# Tuning a nanobody against a 2'-5' RNA ligase family protein

The target was a 2'-5' RNA ligase family protein from Devosia sp.

Target sequence: MRYDPRQLCMFDAPSGQPMPSREKARRRPNKFFFAIRPPAGEATAISRLAATVASQHDGAPLNADNLHVSLNGVGAYATVPPDIVDRAITAAAAVDFAPFEVVVDRFLTWDNGPKRATVLRCSAGEAELKALYSVICTALMQSGIPAEEAPGTPHMTLFYSIAVLPEQHLTKPFAWRVDRFCMIHSIHGTGRHKLRGEWLLRGTRAVDNDQPSPTRLLF

Starting nanobody, numbered sequentially along the chain: QVQLVESGGGPVEAGGSLRLSCAASGRTSDIALMAWFRQAPGKEREFLSVLIWLLENPSIADSVKGRFTMSRDPAKITVYLQMNGLKPEDTAVYYCAAVSNPNVKNYLRPEEYDDWGQGTQVTVSS

Folding the sequences together gives this model.
Amino acid sequence: MRYDPRQLCMFDAPSGQPMPSREKARRRPNKFFFAIRPPAGEATAISRLAATVASQHDGAPLNADNLHVSLNGVGAYATVPPDIVDRAITAAAAVDFAPFEVVVDRFLTWDNGPKRATVLRCSAGEAELKALYSVICTALMQSGIPAEEAPGTPHMTLFYSIAVLPEQHLTKPFAWRVDRFCMIHSIHGTGRHKLRGEWLLRGTRAVDNDQPSPTRLLF
Amino acid sequence: QVQLVESGGGPVEAGGSLRLSCAASGRTSDIALMAWFRQAPGKEREFLSVLIWLLENPSIADSVKGRFTMSRDPAKITVYLQMNGLKPEDTAVYYCAAVSNPNVKNYLRPEEYDDWGQGTQVTVSS
């Protein structure tokens, strides 16, 4: 299996080019991207699995607050660009998509570089995540933000290390209803994700134009 | 808490095989890890293998890789250690251990484990 660098906070500018290196991240430390996040109970349990496995491999596990499945990148910037951020918020408010279920249960390492991501993937809900990506992509372009049209493979990163661990299913899957998505501001080197907005999914998967639009949740 | 009962130890000739079992009872729904350790006379406990209960595949110590395998029966909350190609230096007391606290930082360390069996003696004659 190959790591897709465009899937994890990897869009770095309005140009849409991936920027995975530490040097490039230091020059443009402010990343903005859309994502879904696990509910608190699942986040805690997934974070504990990540920490347990990472400890054996000198890995740095993501804590519960940073666990996510990346959707669309907005960009990476040296200085926070309020106009682009406001347009991304406007794009997100225009998204019309129905809630869906995910079953997150495939454990694997993507061997795609000197630091390898060990991740979880979905056995259910992957098609819906890709469809949501496409709807957000259209909304971003209509707000004047260049967007990568092809989704990568949806996944949740647990940790990075040098180890390549065998692919397997979890003996007990994590499953939940995805009823919202968010925009995350990540600042390189701080280890913290800041929530910049969150929107409810209340529509259909683009089959009925009478469905309500997503509602922004305030934090 | 969790009670662990090992079985299957005993004398065996060099080159032979044994299968150890460890049955867990009590508050088993919270088990996060189950592991095998051994302790030879005059030595510290040595990590052999661990199974993270949410994962299917165990981790095996390099020192016994290729000769020892670990497996489970999840219906019974039982783990096994299959030992092949036994050598006199494998002579030790073999212990099963478990952790219910999922915040284990280093599962190679015996002090990370909450519950231990009484051990089963394996004696490999030359």

All structures and binding outcomes here were computed rather than measured.

## Step 1: Asn103Tyr

Introducing Asn103Tyr into the nanobody's CDR3 loop raised predicted binding. The asparagine had only grazed target Arg48, whereas the larger tyrosine rested against Ala51 in a helical stretch of the target. An aromatic ring can cover a small, nonpolar side chain like alanine's, which may have helped.

Elsewhere, binder Asp30 and Ser100 gained backbone hydrogen bonds with target Arg48, and binder Arg72 met target Thr171, while binder Lys105 lost its bond to target Ser55. This variant became the current lead.

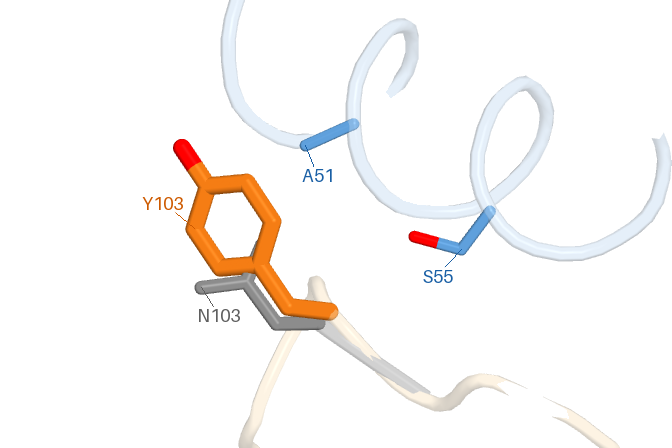
Asn103Tyr near target Ala51 and Ser55, with the old binder laid onto the new pose, the old side chain gray, the new one orange and target residues blue. Each close-up shows one of several predicted models, with close polar atoms joined by dashes; only those that persist from model to model count as bonds in the text.

## Step 2: Ala32Val

According to the prediction, Ala32Val in CDR1 made the binder better at holding the target. Alanine had scarcely reached target Thr52, but valine packed against it. Its two extra methyl groups probably filled a small gap beside the helix, and the substitution was carried forward.

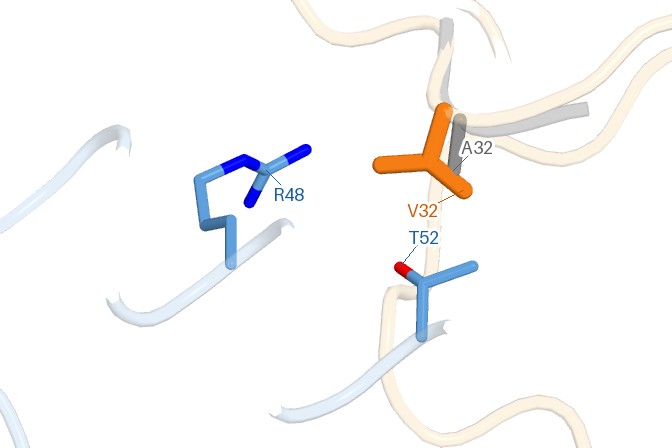
Ala32Val beside target Arg48 and Thr52.

## Step 3: Leu54Gln

The Leu54Gln variant, altered in CDR2, was predicted to associate far less readily than the current lead. Leucine had nestled against target Leu49 and Phe174 while its main chain hydrogen-bonded to that of target Thr171. With glutamine, no reliable bound arrangement emerged. A polar amide would likely pay a price for leaving water to sit among these greasy side chains, and Leu54 stayed.

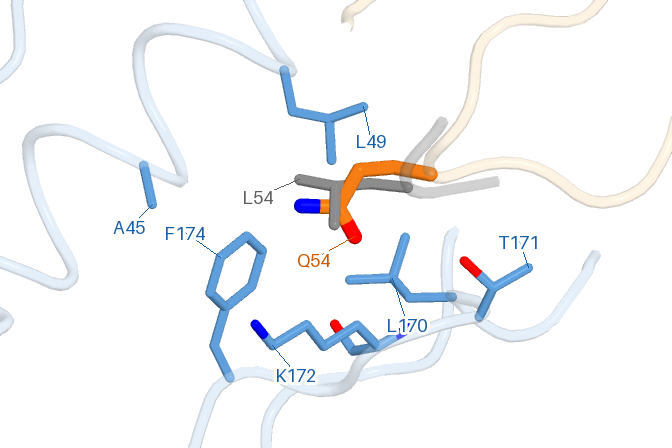
Leu54Gln among target residues including Leu49, Thr171 and Phe174.

## Step 4: Trp53Leu

Introducing Trp53Leu in CDR2 left predicted binding about where it was. Both residues made a backbone hydrogen bond with target Thr171, suggesting that the large tryptophan ring contributed little. Binder Leu54 picked up a contact with target Lys172, while binder Tyr107 lost a hydrogen bond to target Gln56. The current lead was unchanged.

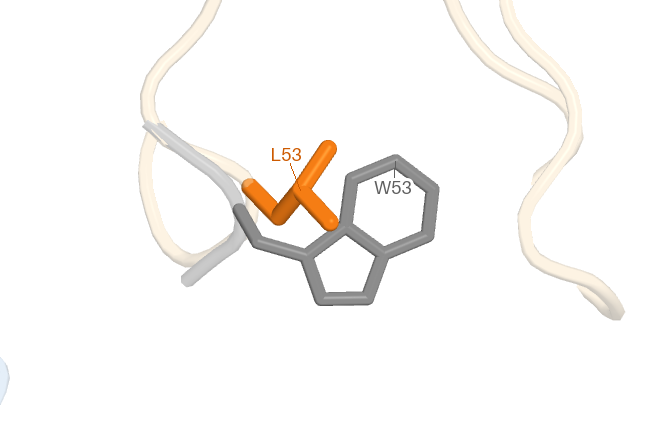
Trp53Leu, with no target residue near enough to be drawn.

## Step 5: Tyr107Phe

In the model, Tyr107Phe in CDR3 made the binder far worse at holding the target. Tyrosine had both leaned on target Gln56 and made a backbone hydrogen bond with it. Phenylalanine, which lacks only the hydroxyl group, kept the packing but lost the bond.

The bonds from binder Asp30 and Ser100 to target Arg48 also disappeared, as did one from binder Pro102 to target Thr52. The hydroxyl may therefore have helped align the binder along the helix. Tyr107 was retained.

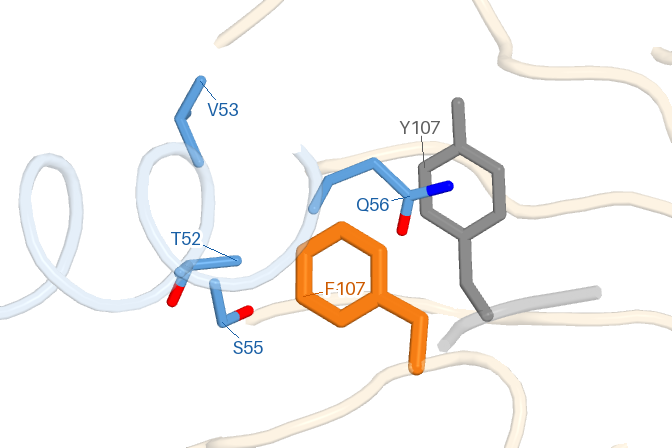
Tyr107Phe beside target Thr52, Val53, Ser55 and Gln56.

## Step 6: Leu55Glu

With Leu55Glu in CDR2, the nanobody was expected to associate much less readily than the current lead. Leucine had been tucked against target Leu49, Phe107 and Gln168, and the glutamate variant could not be placed on the target with confidence. Burying a negative charge in this largely hydrophobic patch was the likely problem. The substitution was dropped.

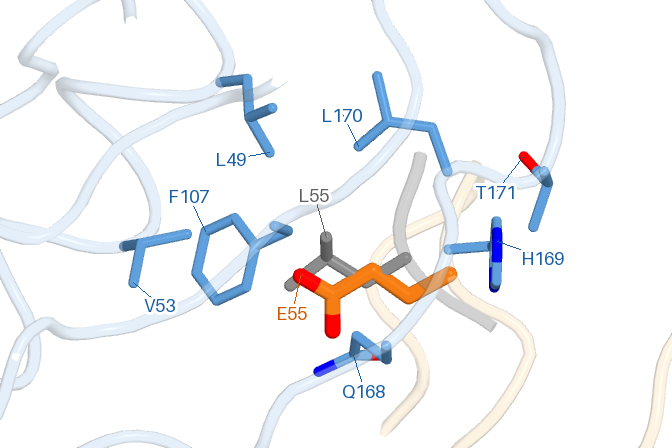
The Leu55Glu variant laid onto the earlier design's pose, near target residues including Leu49, Phe107 and Gln168.

## Step 7: Val104Ala

Introducing Val104Ala in CDR3 raised computed binding. Alanine preserved valine's backbone hydrogen bond with target Gln56, and nearby binder Pro102 gained one with target Ser55. Since position 104 made no new contact itself, the smaller side chain may simply have let the loop settle more comfortably against the helix. The variant became the current lead.

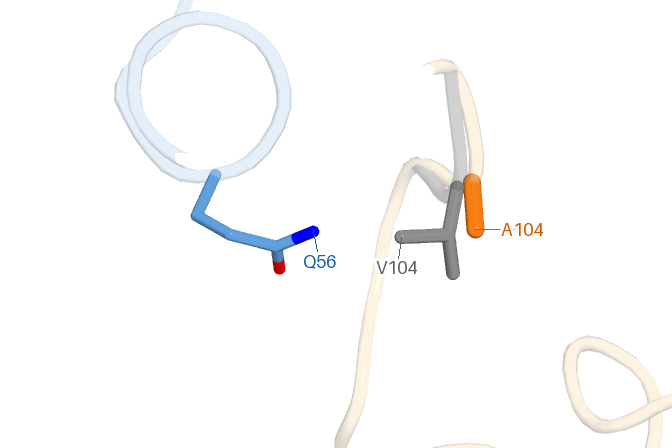
Val104Ala next to target Gln56.

## Step 8: Glu56Val

According to the prediction, Glu56Val in CDR2 made the binder neither appreciably better nor worse at holding the target. Valine kept the backbone hydrogen bond with target Gln168 and the packing against Thr171, but gave up glutamate's contact with His169. Neither that contact nor the negative charge appeared essential. The current lead kept Glu56.

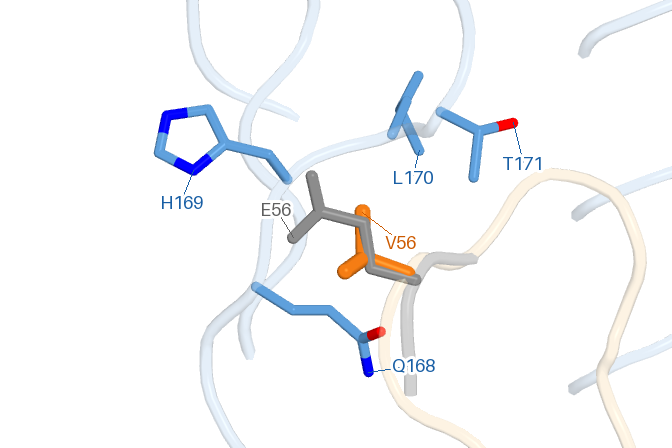
Glu56Val alongside target Gln168, His169, Leu170 and Thr171.

## Step 9: Leu55Ile

The Leu55Ile variant was predicted to associate far less readily than the current lead. Where leucine had fitted against target Leu49, Phe107 and Gln168, isoleucine yielded no dependable model of the complex.

The two residues are similarly hydrophobic and equal in size, but isoleucine branches closer to the backbone. Together with the glutamate result, this suggested that the site needed leucine's shape as well as its nonpolar character. Leu55 stayed.

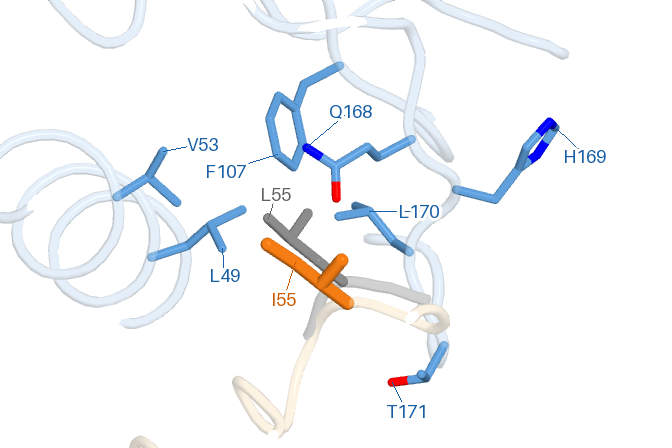
Leu55Ile among target residues including Leu49, Val53, Phe107 and Gln168.

## Step 10: Tyr103Lys and Asn106Lys

Introducing Tyr103Lys and Asn106Lys together in CDR3 sharply lowered predicted binding. Position 103 traded its packing against target Ala51 for a glancing contact with Ser55. Position 106, which had only brushed target Gln56, formed a salt bridge with target Asp58. Meanwhile, binder Pro102 lost its hydrogen bonds to target Thr52 and Ser55.

The new charge pair apparently could not offset the poorer fit along the helix, although the effects of the two substitutions could not be separated. Neither was kept.

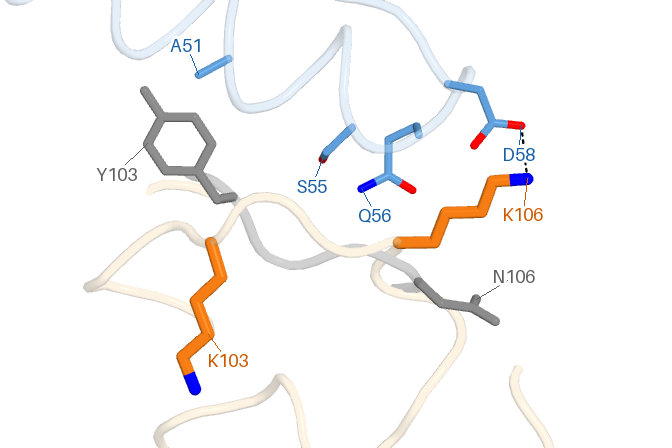
Tyr103Lys and Asn106Lys with target Ala51, Ser55, Gln56 and Asp58.

## Step 11: Pro102Ser

As modelled, Pro102Ser in CDR3 left the binder much worse at holding the target. Proline had pressed against target Arg48, Ala51 and Thr52, with backbone hydrogen bonds to Thr52 and Ser55. Serine merely skimmed Arg48.

Binder Ala104 and Lys105 gained backbone bonds with target Ser55, but in CDR1, Asp30 lost its bond to target Arg48, and Val32 and Leu33 came away from target Thr52. Proline's ring probably supplied both a packing surface and a stiff loop shape, and it remained in the current lead.

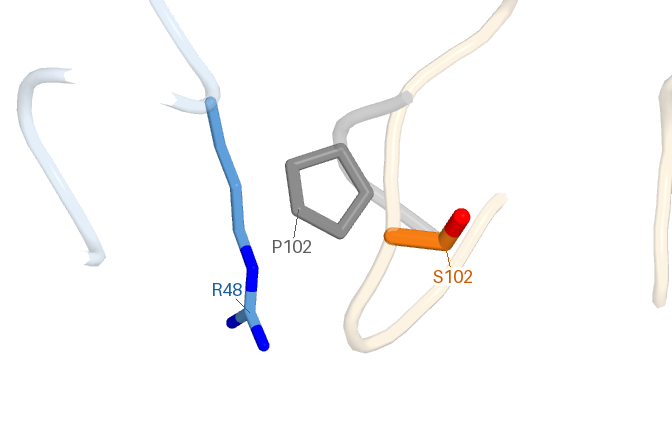
Pro102Ser near target Arg48, with the old binder laid onto the new pose.

## Step 12: Leu33Met and Trp53Leu

The variant combining Leu33Met in CDR1 with Trp53Leu in CDR2 was predicted to associate more readily than the current lead. The contacts did not explain why: position 33 still lay against target Thr52, and position 53 kept its backbone bond with target Thr171.

Trp53Leu alone had made little difference in step 4, hinting at a role for the flexible methionine or for the pairing, but Leu33Met was never tried by itself. Both substitutions were carried forward.

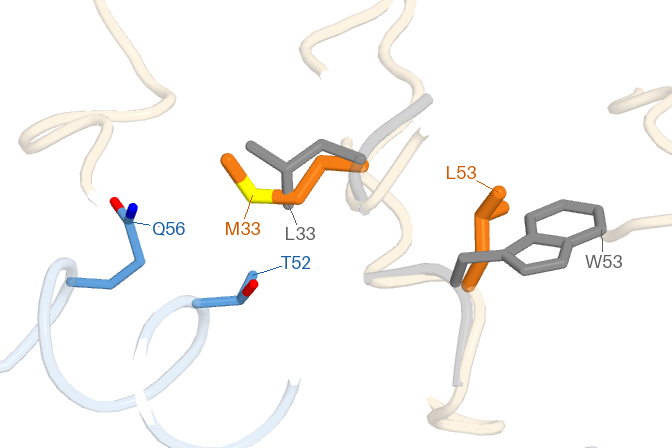
Leu33Met and Trp53Leu with target Thr52 and Gln56.

## Step 13: Pro102Arg

Introducing Pro102Arg greatly lowered computed binding. Arginine found no stable partner on the target, forfeiting proline's contacts with Arg48, Ala51, Thr52 and Ser55. Binder Asp30, Val32 and Glu56 also lost contacts with target Arg48, Thr52 and His169, respectively.

Binder Tyr103 now met target Arg48 and Leu49, and binder Ser59 hydrogen-bonded to target Gln56. This looked like a shifted pose, perhaps because a long, charged side chain could not occupy proline's compact seat. The substitution was dropped.

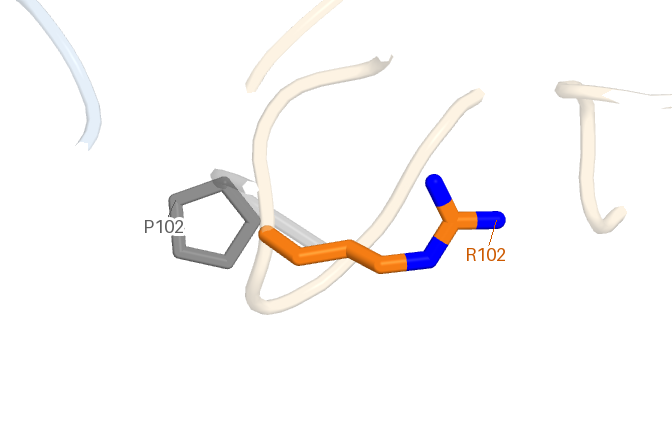
Pro102Arg with the old binder laid onto the new pose and no target residue near enough to be drawn.

## Step 14: Pro102Tyr

According to the prediction, Pro102Tyr made the binder far worse at holding the target. Proline's close fit to the helix gave way to a faint contact with target Arg48. Binder Asp30 and Ser100 lost their bonds to that arginine, and binder Val32 parted from target Thr52. Small, charged and aromatic replacements had all fared badly, pointing to proline's particular geometry. Pro102 stayed.

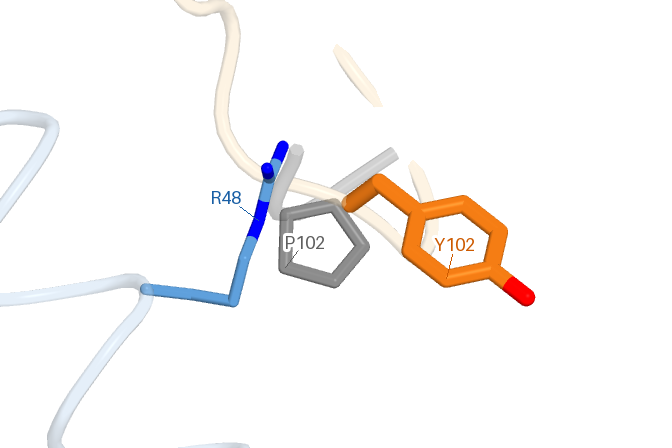
Pro102Tyr near target Arg48, with the old binder laid onto the new pose.

## What this target wants from a binder

The best design came from step 12. It carried Ala32Val, Leu33Met, Trp53Leu, Asn103Tyr and Val104Ala, and was predicted to bind far better than the starting nanobody, with a confidently modelled interface.

Final sequence: QVQLVESGGGPVEAGGSLRLSCAASGRTSDIVMMAWFRQAPGKEREFLSVLILLLENPSIADSVKGRFTMSRDPAKITVYLQMNGLKPEDTAVYYCAAVSNPYAKNYLRPEEYDDWGQGTQVTVSS

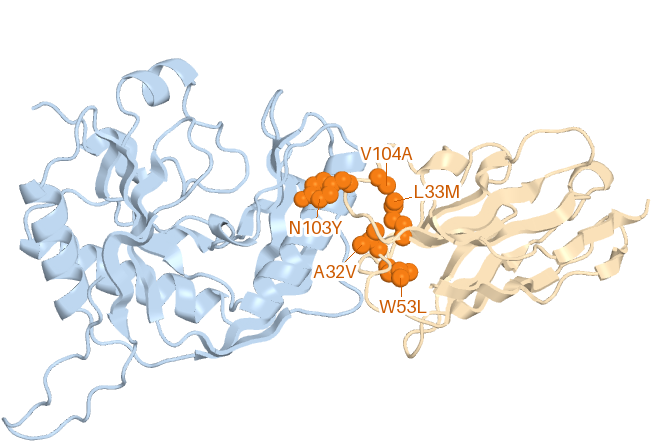
The whole final complex, with the target pale blue, the binder pale orange and side chains that differ from the start as orange spheres.

The predictions favored a binder that gripped two neighboring surfaces. Along the target's helical stretch from Arg48 to Gln56, they favored a rigid proline at binder position 102, a tyrosine at 103 against target Ala51, a small alanine at 104, and a tyrosine with its hydroxyl at 107. In CDR1, nonpolar Val32 and Met33 covered target Thr52.

At the target's hydrophobic patch of Leu49, Phe107 and Phe174, the predictions favored leucines at binder positions 54 and 55. Around them, CDR2 made backbone hydrogen bonds with target Gln168 and Thr171, and binder positions 53 and 56 each tolerated a quite different side chain.

The changes to avoid, on these predictions, were polar or charged replacements for Leu54 and Leu55, branching near the backbone at 55, loss of Pro102 or the Tyr107 hydroxyl, and paired lysines at 103 and 106, even with the salt bridge they brought.